# Designing a nanobody against allergen Asp f 15

Target, allergen Asp f 15: MLSSLLTILTLSSSTLSMPLASPQAAASQTISVSYDERYDQGTSSLTTVSCSDGTNGLITQGYSNFESLPNFPLIGGAPTVEDWNSPNCGKCYQLHYQNGKVNKTINVLAVDSAVGSFNLGLQALNQLTGGNAQQLGRVDATYTEVEASECGI

Starting nanobody, numbered sequentially along the chain: QVQLQESGGGLVQAGGSLRLSCAASEHIFSNYNMGWFRQAPGKEREFVAAISRTGKYTYYADSVKGRFTISRDNAKRTQYLQMSSLKPEDTAVYYCAAFRYGRFSGYTSGYDYWGQGTQVTVSS

All structures and effects on binding are computed rather than measured, and reflect how a structure prediction model judges the interface.

## The binder's CDR2 and CDR3 loops

Q: With the starting nanobody as the template, state how substituting glycine 102 to glutamine and glycine 106 to isoleucine alters the interaction with the target.

A: The predicted interaction is greatly diminished. In the template, Gly102 forms a backbone-to-backbone hydrogen bond with target Val49, while Gly106 has no lasting contact. The candidate cannot be placed reliably, so neither substitution can be singled out. The template stays.

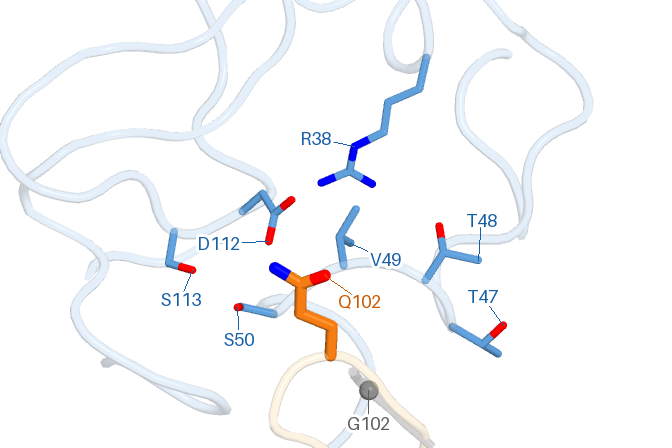
Glycine 102 to glutamine near target Val49 and Asp112, with the old side chain gray, the new one orange and target residues blue. Each close-up shows one of several predicted models, with close polar atoms joined by dashes; the text counts only contacts that most of the models share.

Q: True or false: the candidate with serine 52 to tryptophan and glycine 102 to histidine binds less tightly than the template.

A: True, it is predicted to bind far less tightly and is dropped. Binder Ser52 rests against target Asp83 and hydrogen bonds to it, while Gly102 bonds to target Val49. Bulky rings may crowd these close approaches, though the model offers no dependable structure to confirm it.

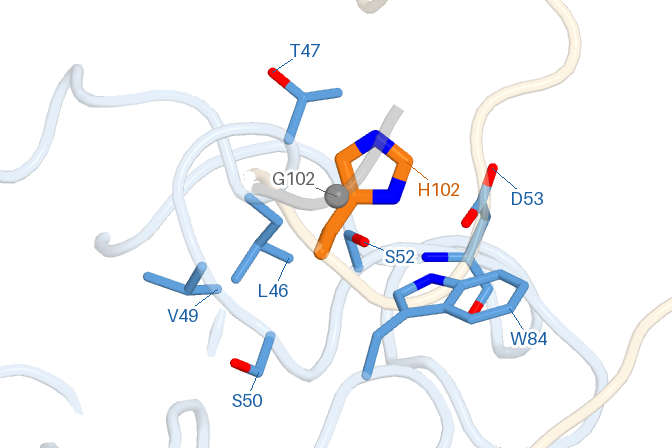
Glycine 102 to histidine, laid onto the template's pose near target Thr47, Val49 and Ser50.

Q: Is serine 105 to aspartate an upgrade?

A: No, it is a large predicted downgrade, and the template stands. Binder Ser105 only grazes target Asp53, yet replacing it leaves the complex without a convincing arrangement. The site may tolerate little beyond serine, and a negative charge beside Asp53 could add repulsion.

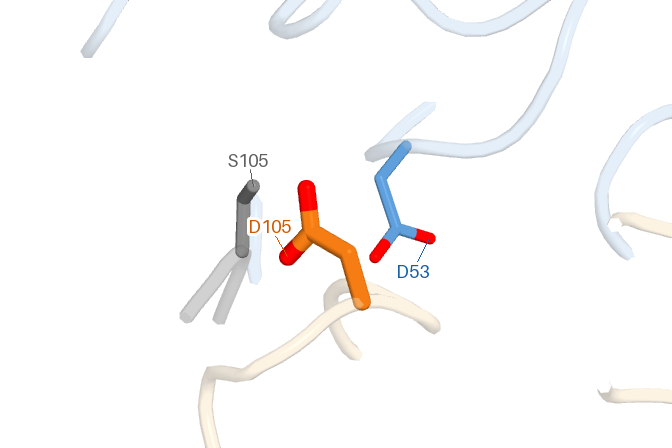
Serine 105 to aspartate, laid onto the template's pose beside target Asp53.

Q: In the model, do tyrosine 59 to lysine and glycine 102 to serine tighten or loosen the complex?

A: They loosen the modelled complex greatly, and neither is kept. Binder Tyr59 lies against target Gly54, Thr55 and Trp84, and lysine has no flat ring to offer that surface. Serine might also disturb the backbone bond to target Val49. With the candidate's placement uncertain, the two effects cannot be separated.

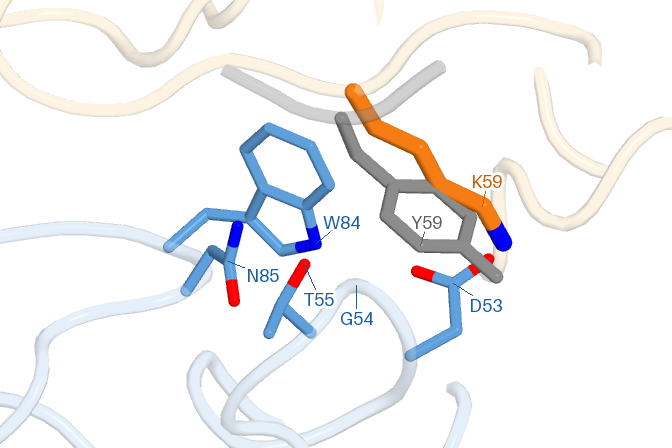
Tyrosine 59 to lysine near target Gly54, Thr55 and Trp84.

Q: State how phenylalanine 104 to histidine alters the interaction.

A: It leaves the predicted interaction essentially unaltered. Binder Phe104 leans on target Thr47, whereas His104 touches target Asp53 and hydrogen bonds to it through its polar ring. One contact seems to be traded for another of similar worth, and the template keeps phenylalanine.

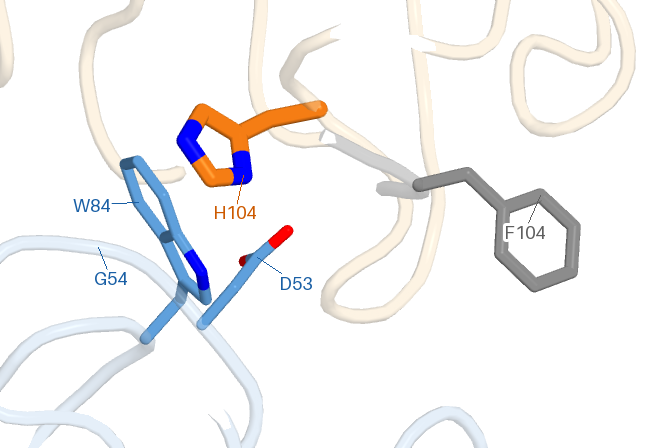
Phenylalanine 104 to histidine near target Asp53 and Trp84, with the old binder laid onto the new pose.

Q: True or false: the tyrosine 59 to arginine candidate binds less tightly than the template.

A: True, predicted binding is much weaker, so tyrosine stays. No trustworthy complex emerges, and this time position 59 alone is responsible. A flexible, charged side chain is apparently a poor replacement for the ring against target Gly54, Thr55 and Trp84.

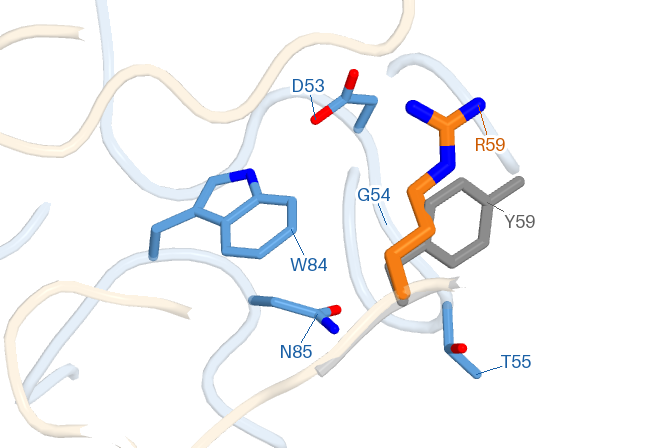
Tyrosine 59 to arginine, laid onto the template's pose near target Gly54, Thr55 and Trp84.

## CDR3 and the surface facing it

Q: Is tyrosine 101 to aspartate, together with phenylalanine 104 to serine, an upgrade?

A: Yes, a predicted upgrade, and this candidate becomes the template. Binder Tyr101 has no consistent partner, but Asp101 sits against target Asp83, and Ser104 preserves the contact with target Thr47. Binder Tyr107 now reaches Thr47 too.

In CDR2, Arg53 exchanges its backbone bond to target Asp83 for a bond to the backbone of target Glu82, and binder Ser52 stops packing against Asp83. Two aspartates are not natural partners, so the benefit may come from this wider resettling. Neither substitution can claim it alone.

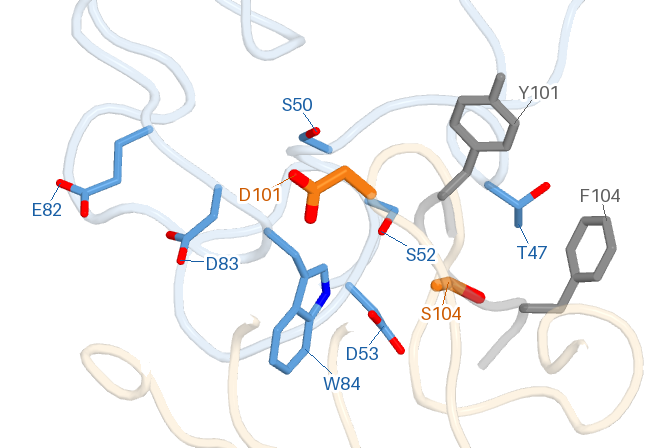
Tyrosine 101 to aspartate and phenylalanine 104 to serine, with target Thr47, Asp53, Asp83 and Trp84.

Q: On this template, does glycine 102 to glutamine tighten or loosen the modelled complex?

A: It tightens the modelled complex and is carried forward. Binder Gly102 now merely brushes the target from Thr47 to Ser50. Gln102 packs against target Val49 and Asp112 and hydrogen bonds to the latter, plausibly because its amide has the reach to donate to that carboxylate. The same substitution appears in the first candidate, so its value seems to depend on the surrounding loop.

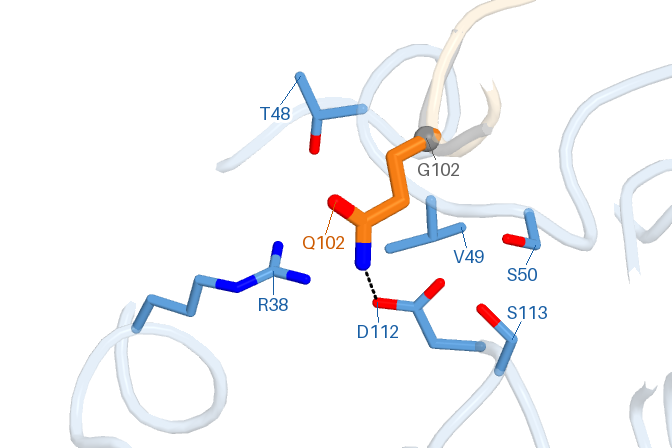
Glycine 102 to glutamine beside target Val49 and Asp112.

Q: State how serine 105 to histidine alters the interaction.

A: The predicted interaction is sharply diminished, and serine is retained. In the current template, Ser105 hydrogen bonds to target Asp53 through both backbone and side chain while nestling against target Trp84. The histidine candidate finds no reliable position, perhaps because a ring cannot fit where the small hydroxyl does.

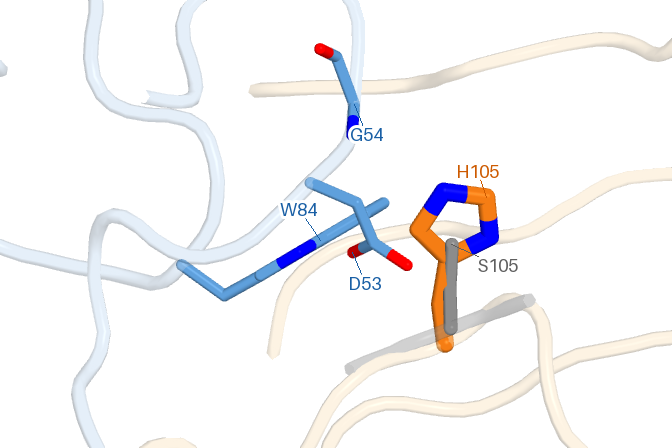
Serine 105 to histidine near target Asp53, Gly54 and Trp84.

## Around target Trp84

Q: True or false: combining arginine 53 to threonine with tyrosine 59 to serine makes the nanobody bind less tightly.

A: True, it is expected to bind far less tightly, and both are discarded. Binder position 53 only skims the target with either residue. Ser59 still meets target Trp84 but gives up Gly54 and Thr55, and binder Ser52 loses its own contact with Trp84. The missing tyrosine ring is the likelier cause, although this pair does not isolate it.

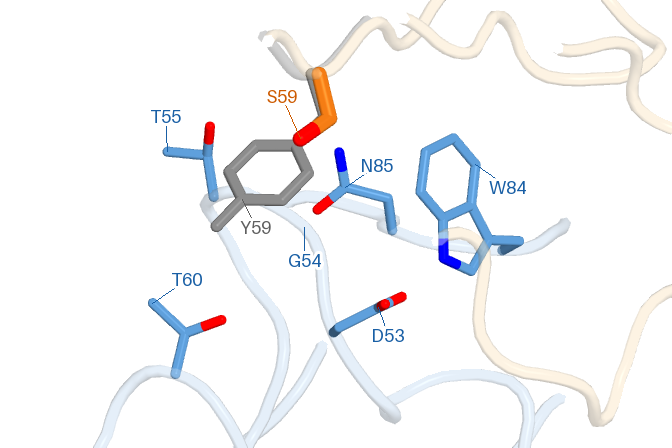
Tyrosine 59 to serine near target Gly54, Thr55 and Trp84.

Q: Is serine 105 to phenylalanine, together with glycine 106 to tyrosine, an upgrade?

A: No, the model calls it a severe downgrade, leaving the template unchanged. The backbones of binder Ser105 and Gly106 both hydrogen bond to target Asp53, as does the serine hydroxyl. The substitutions remove that hydroxyl and may crowd the loop, but the candidate's structure is too uncertain to show how.

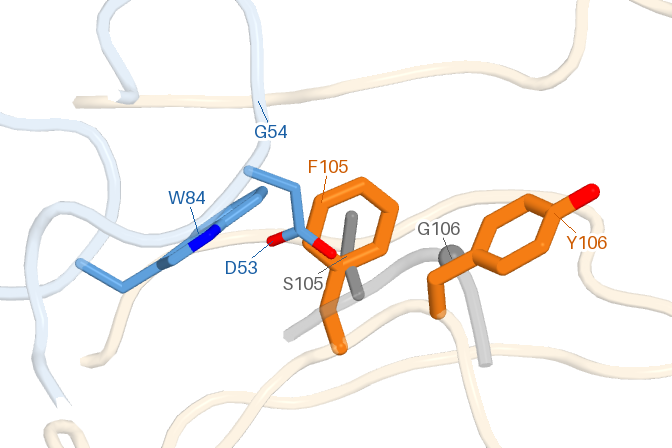
Serine 105 to phenylalanine and glycine 106 to tyrosine near target Asp53, Gly54 and Trp84.

Q: In the model, do serine 52 to threonine and phenylalanine 99 to tryptophan tighten or loosen the complex?

A: They loosen the modelled complex greatly and are set aside. Binder Ser52 and Phe99 both touch target Trp84, and the serine also hydrogen bonds to target Asp83. Each substitution keeps the general chemistry but adds bulk, which suggests limited room. No credible docking results, and either could be responsible.

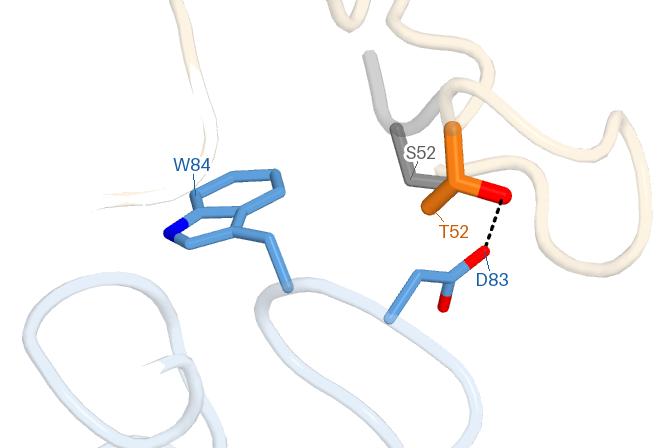
Binder serine 52 to threonine beside target Asp83 and Trp84.

Q: State how tyrosine 59 to glutamine alters the interaction.

A: The computed interaction is strongly diminished, so Tyr59 remains. Binder Gln59 still contacts target Gly54 and Trp84, and it replaces packing against Thr55 with a hydrogen bond. That bond apparently cannot make up for a broad aromatic face, a reading that also fits the lysine, arginine and serine candidates.

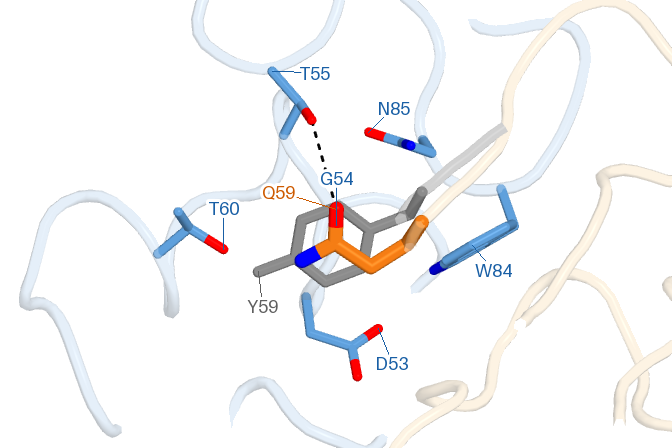
Tyrosine 59 to glutamine near target Gly54, Thr55 and Trp84.

## The flanks of CDR2 and the middle of CDR3

Q: True or false: the candidate with threonine 58 to aspartate and glycine 106 to isoleucine binds less tightly than the template.

A: False; it is predicted to bind more tightly and becomes the template. Binder position 58 keeps its backbone hydrogen bond to target Asn85. Ile106 keeps the backbone bond to target Asp53 and adds packing against it. Elsewhere, binder Asp101 gains a bond to the backbone of target Trp84, while binder Thr54 loses its backbone bond to target Asp83. The added packing is a plausible source of the gain, but neither substitution is tested alone.

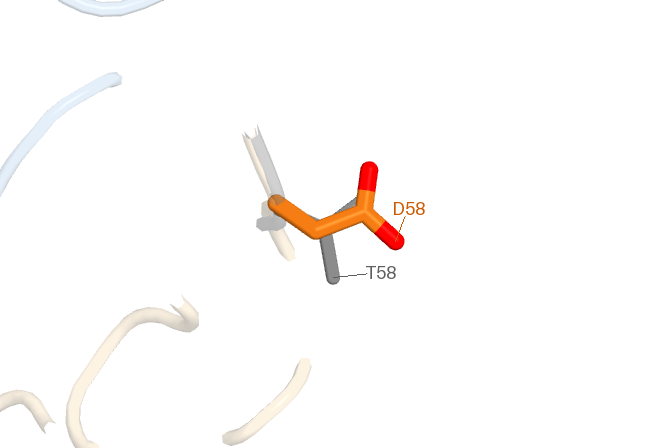
Threonine 58 to aspartate, with no target residue close enough to be drawn.

Q: Is isoleucine 51 to phenylalanine an upgrade?

A: No, the prediction is more of a sidegrade, and isoleucine stays. Either side chain makes only glancing contact with target Trp84, so the ring probably has little to contribute. Binder Arg53 picks up a contact with target Asp83, without evident benefit.

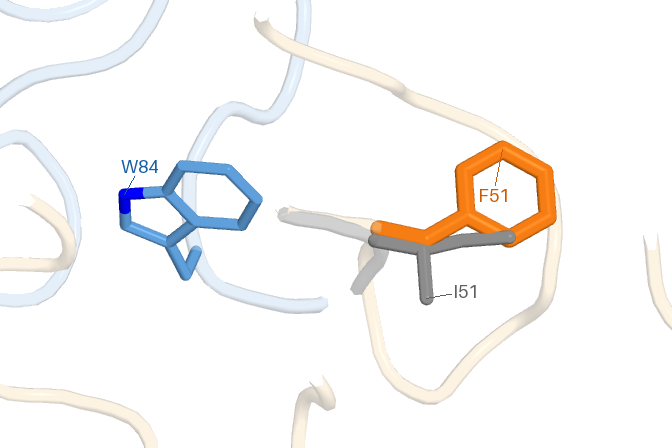
Isoleucine 51 to phenylalanine near target Trp84.

Q: In the model, do aspartate 58 to threonine and glutamine 102 to glycine tighten or loosen the complex?

A: They loosen the modelled complex greatly, so the template holds. Binder Thr58 retains the backbone bond to target Asn85, but Gly102 gives up the packing against target Val49 and Asp112 and the bond to Asp112. Binder Ile106 also stops packing against target Asp53, and the backbone pairing with target Thr47 shifts from binder Ser104 to Arg103.

New contacts from binder Thr54 to target Asp83 and from binder Asp101 to target Trp84 do not compensate. Since Gln102 helps as a single substitution, its removal probably explains much of the loss.

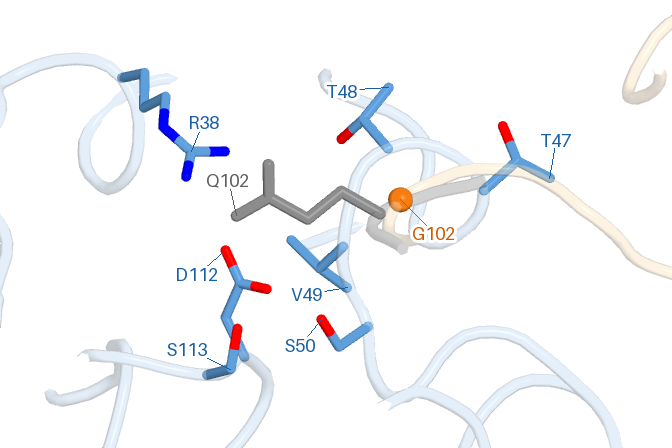
Glutamine 102 to glycine near target Val49 and Asp112.

Q: State how aspartate 58 to glutamine alters the interaction.

A: The predicted interaction is about the same, and Asp58 is kept. Binder position 58 bonds to target Asn85 through its backbone with either residue, suggesting that the negative charge is dispensable. Binder Asp101 gains hydrogen bonds to target Ser50 and Ser113, but these bring no clear advantage.

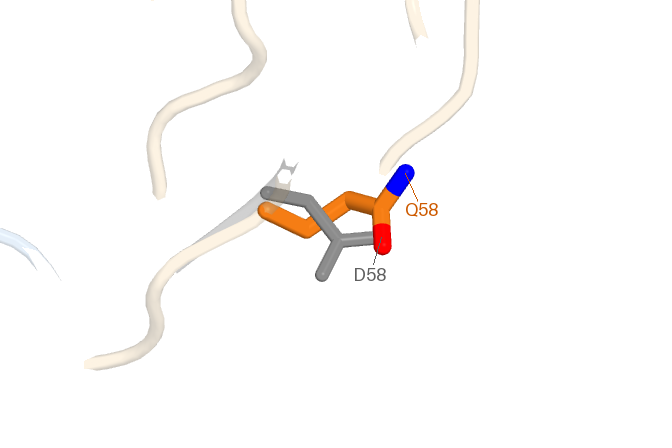
Aspartate 58 to glutamine, with no target residue near enough to be shown.

## The whole interface

The best design carries threonine 58 to aspartate, tyrosine 101 to aspartate, glycine 102 to glutamine, phenylalanine 104 to serine and glycine 106 to isoleucine. Its interface is modelled with confidence, and it is predicted to bind far better than the starting nanobody.

Final sequence: QVQLQESGGGLVQAGGSLRLSCAASEHIFSNYNMGWFRQAPGKEREFVAAISRTGKYDYYADSVKGRFTISRDNAKRTQYLQMSSLKPEDTAVYYCAAFRDQRSSIYTSGYDYWGQGTQVTVSS

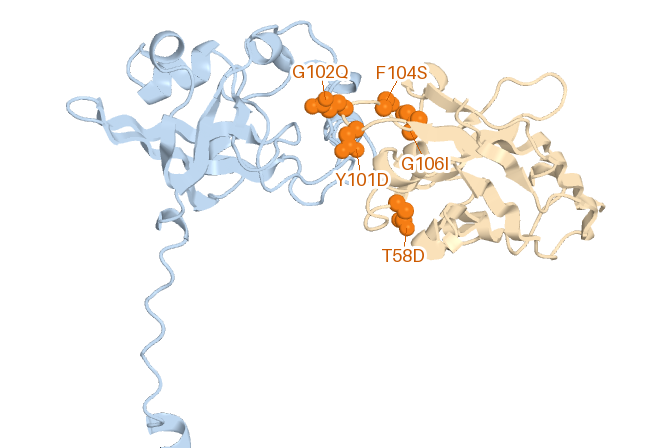
The final complex, with the target pale blue, the binder pale orange and side chains that differ from the start as orange spheres.

The predictions favor a binder that surrounds target Trp84 with aromatic Tyr59 and Phe99 and small Ala50, Ser52 and Ser105. In CDR2, the hydroxyls of Ser52 and Thr54 bond to target Asp83, Lys56 forms a salt bridge with target Glu82, and Tyr57 lies along the same target loop.

In CDR3, they favor glutamine at 102 to reach target Val49 and Asp112, and serines at 104 and 105 to bond with target Asp53. Asp101 and Ile106 belong to the favored combination, though their separate contributions are unknown. Context matters, since Gln102 and Ile106 together fare badly in the starting nanobody yet both appear in the best design.

Binder positions 51 and 58 appear to tolerate some variation. What the predictions argue against is replacing the ring at 59 with a nonaromatic polar side chain, adding bulk or charge at 105, and enlarging binder positions 52 and 99 together.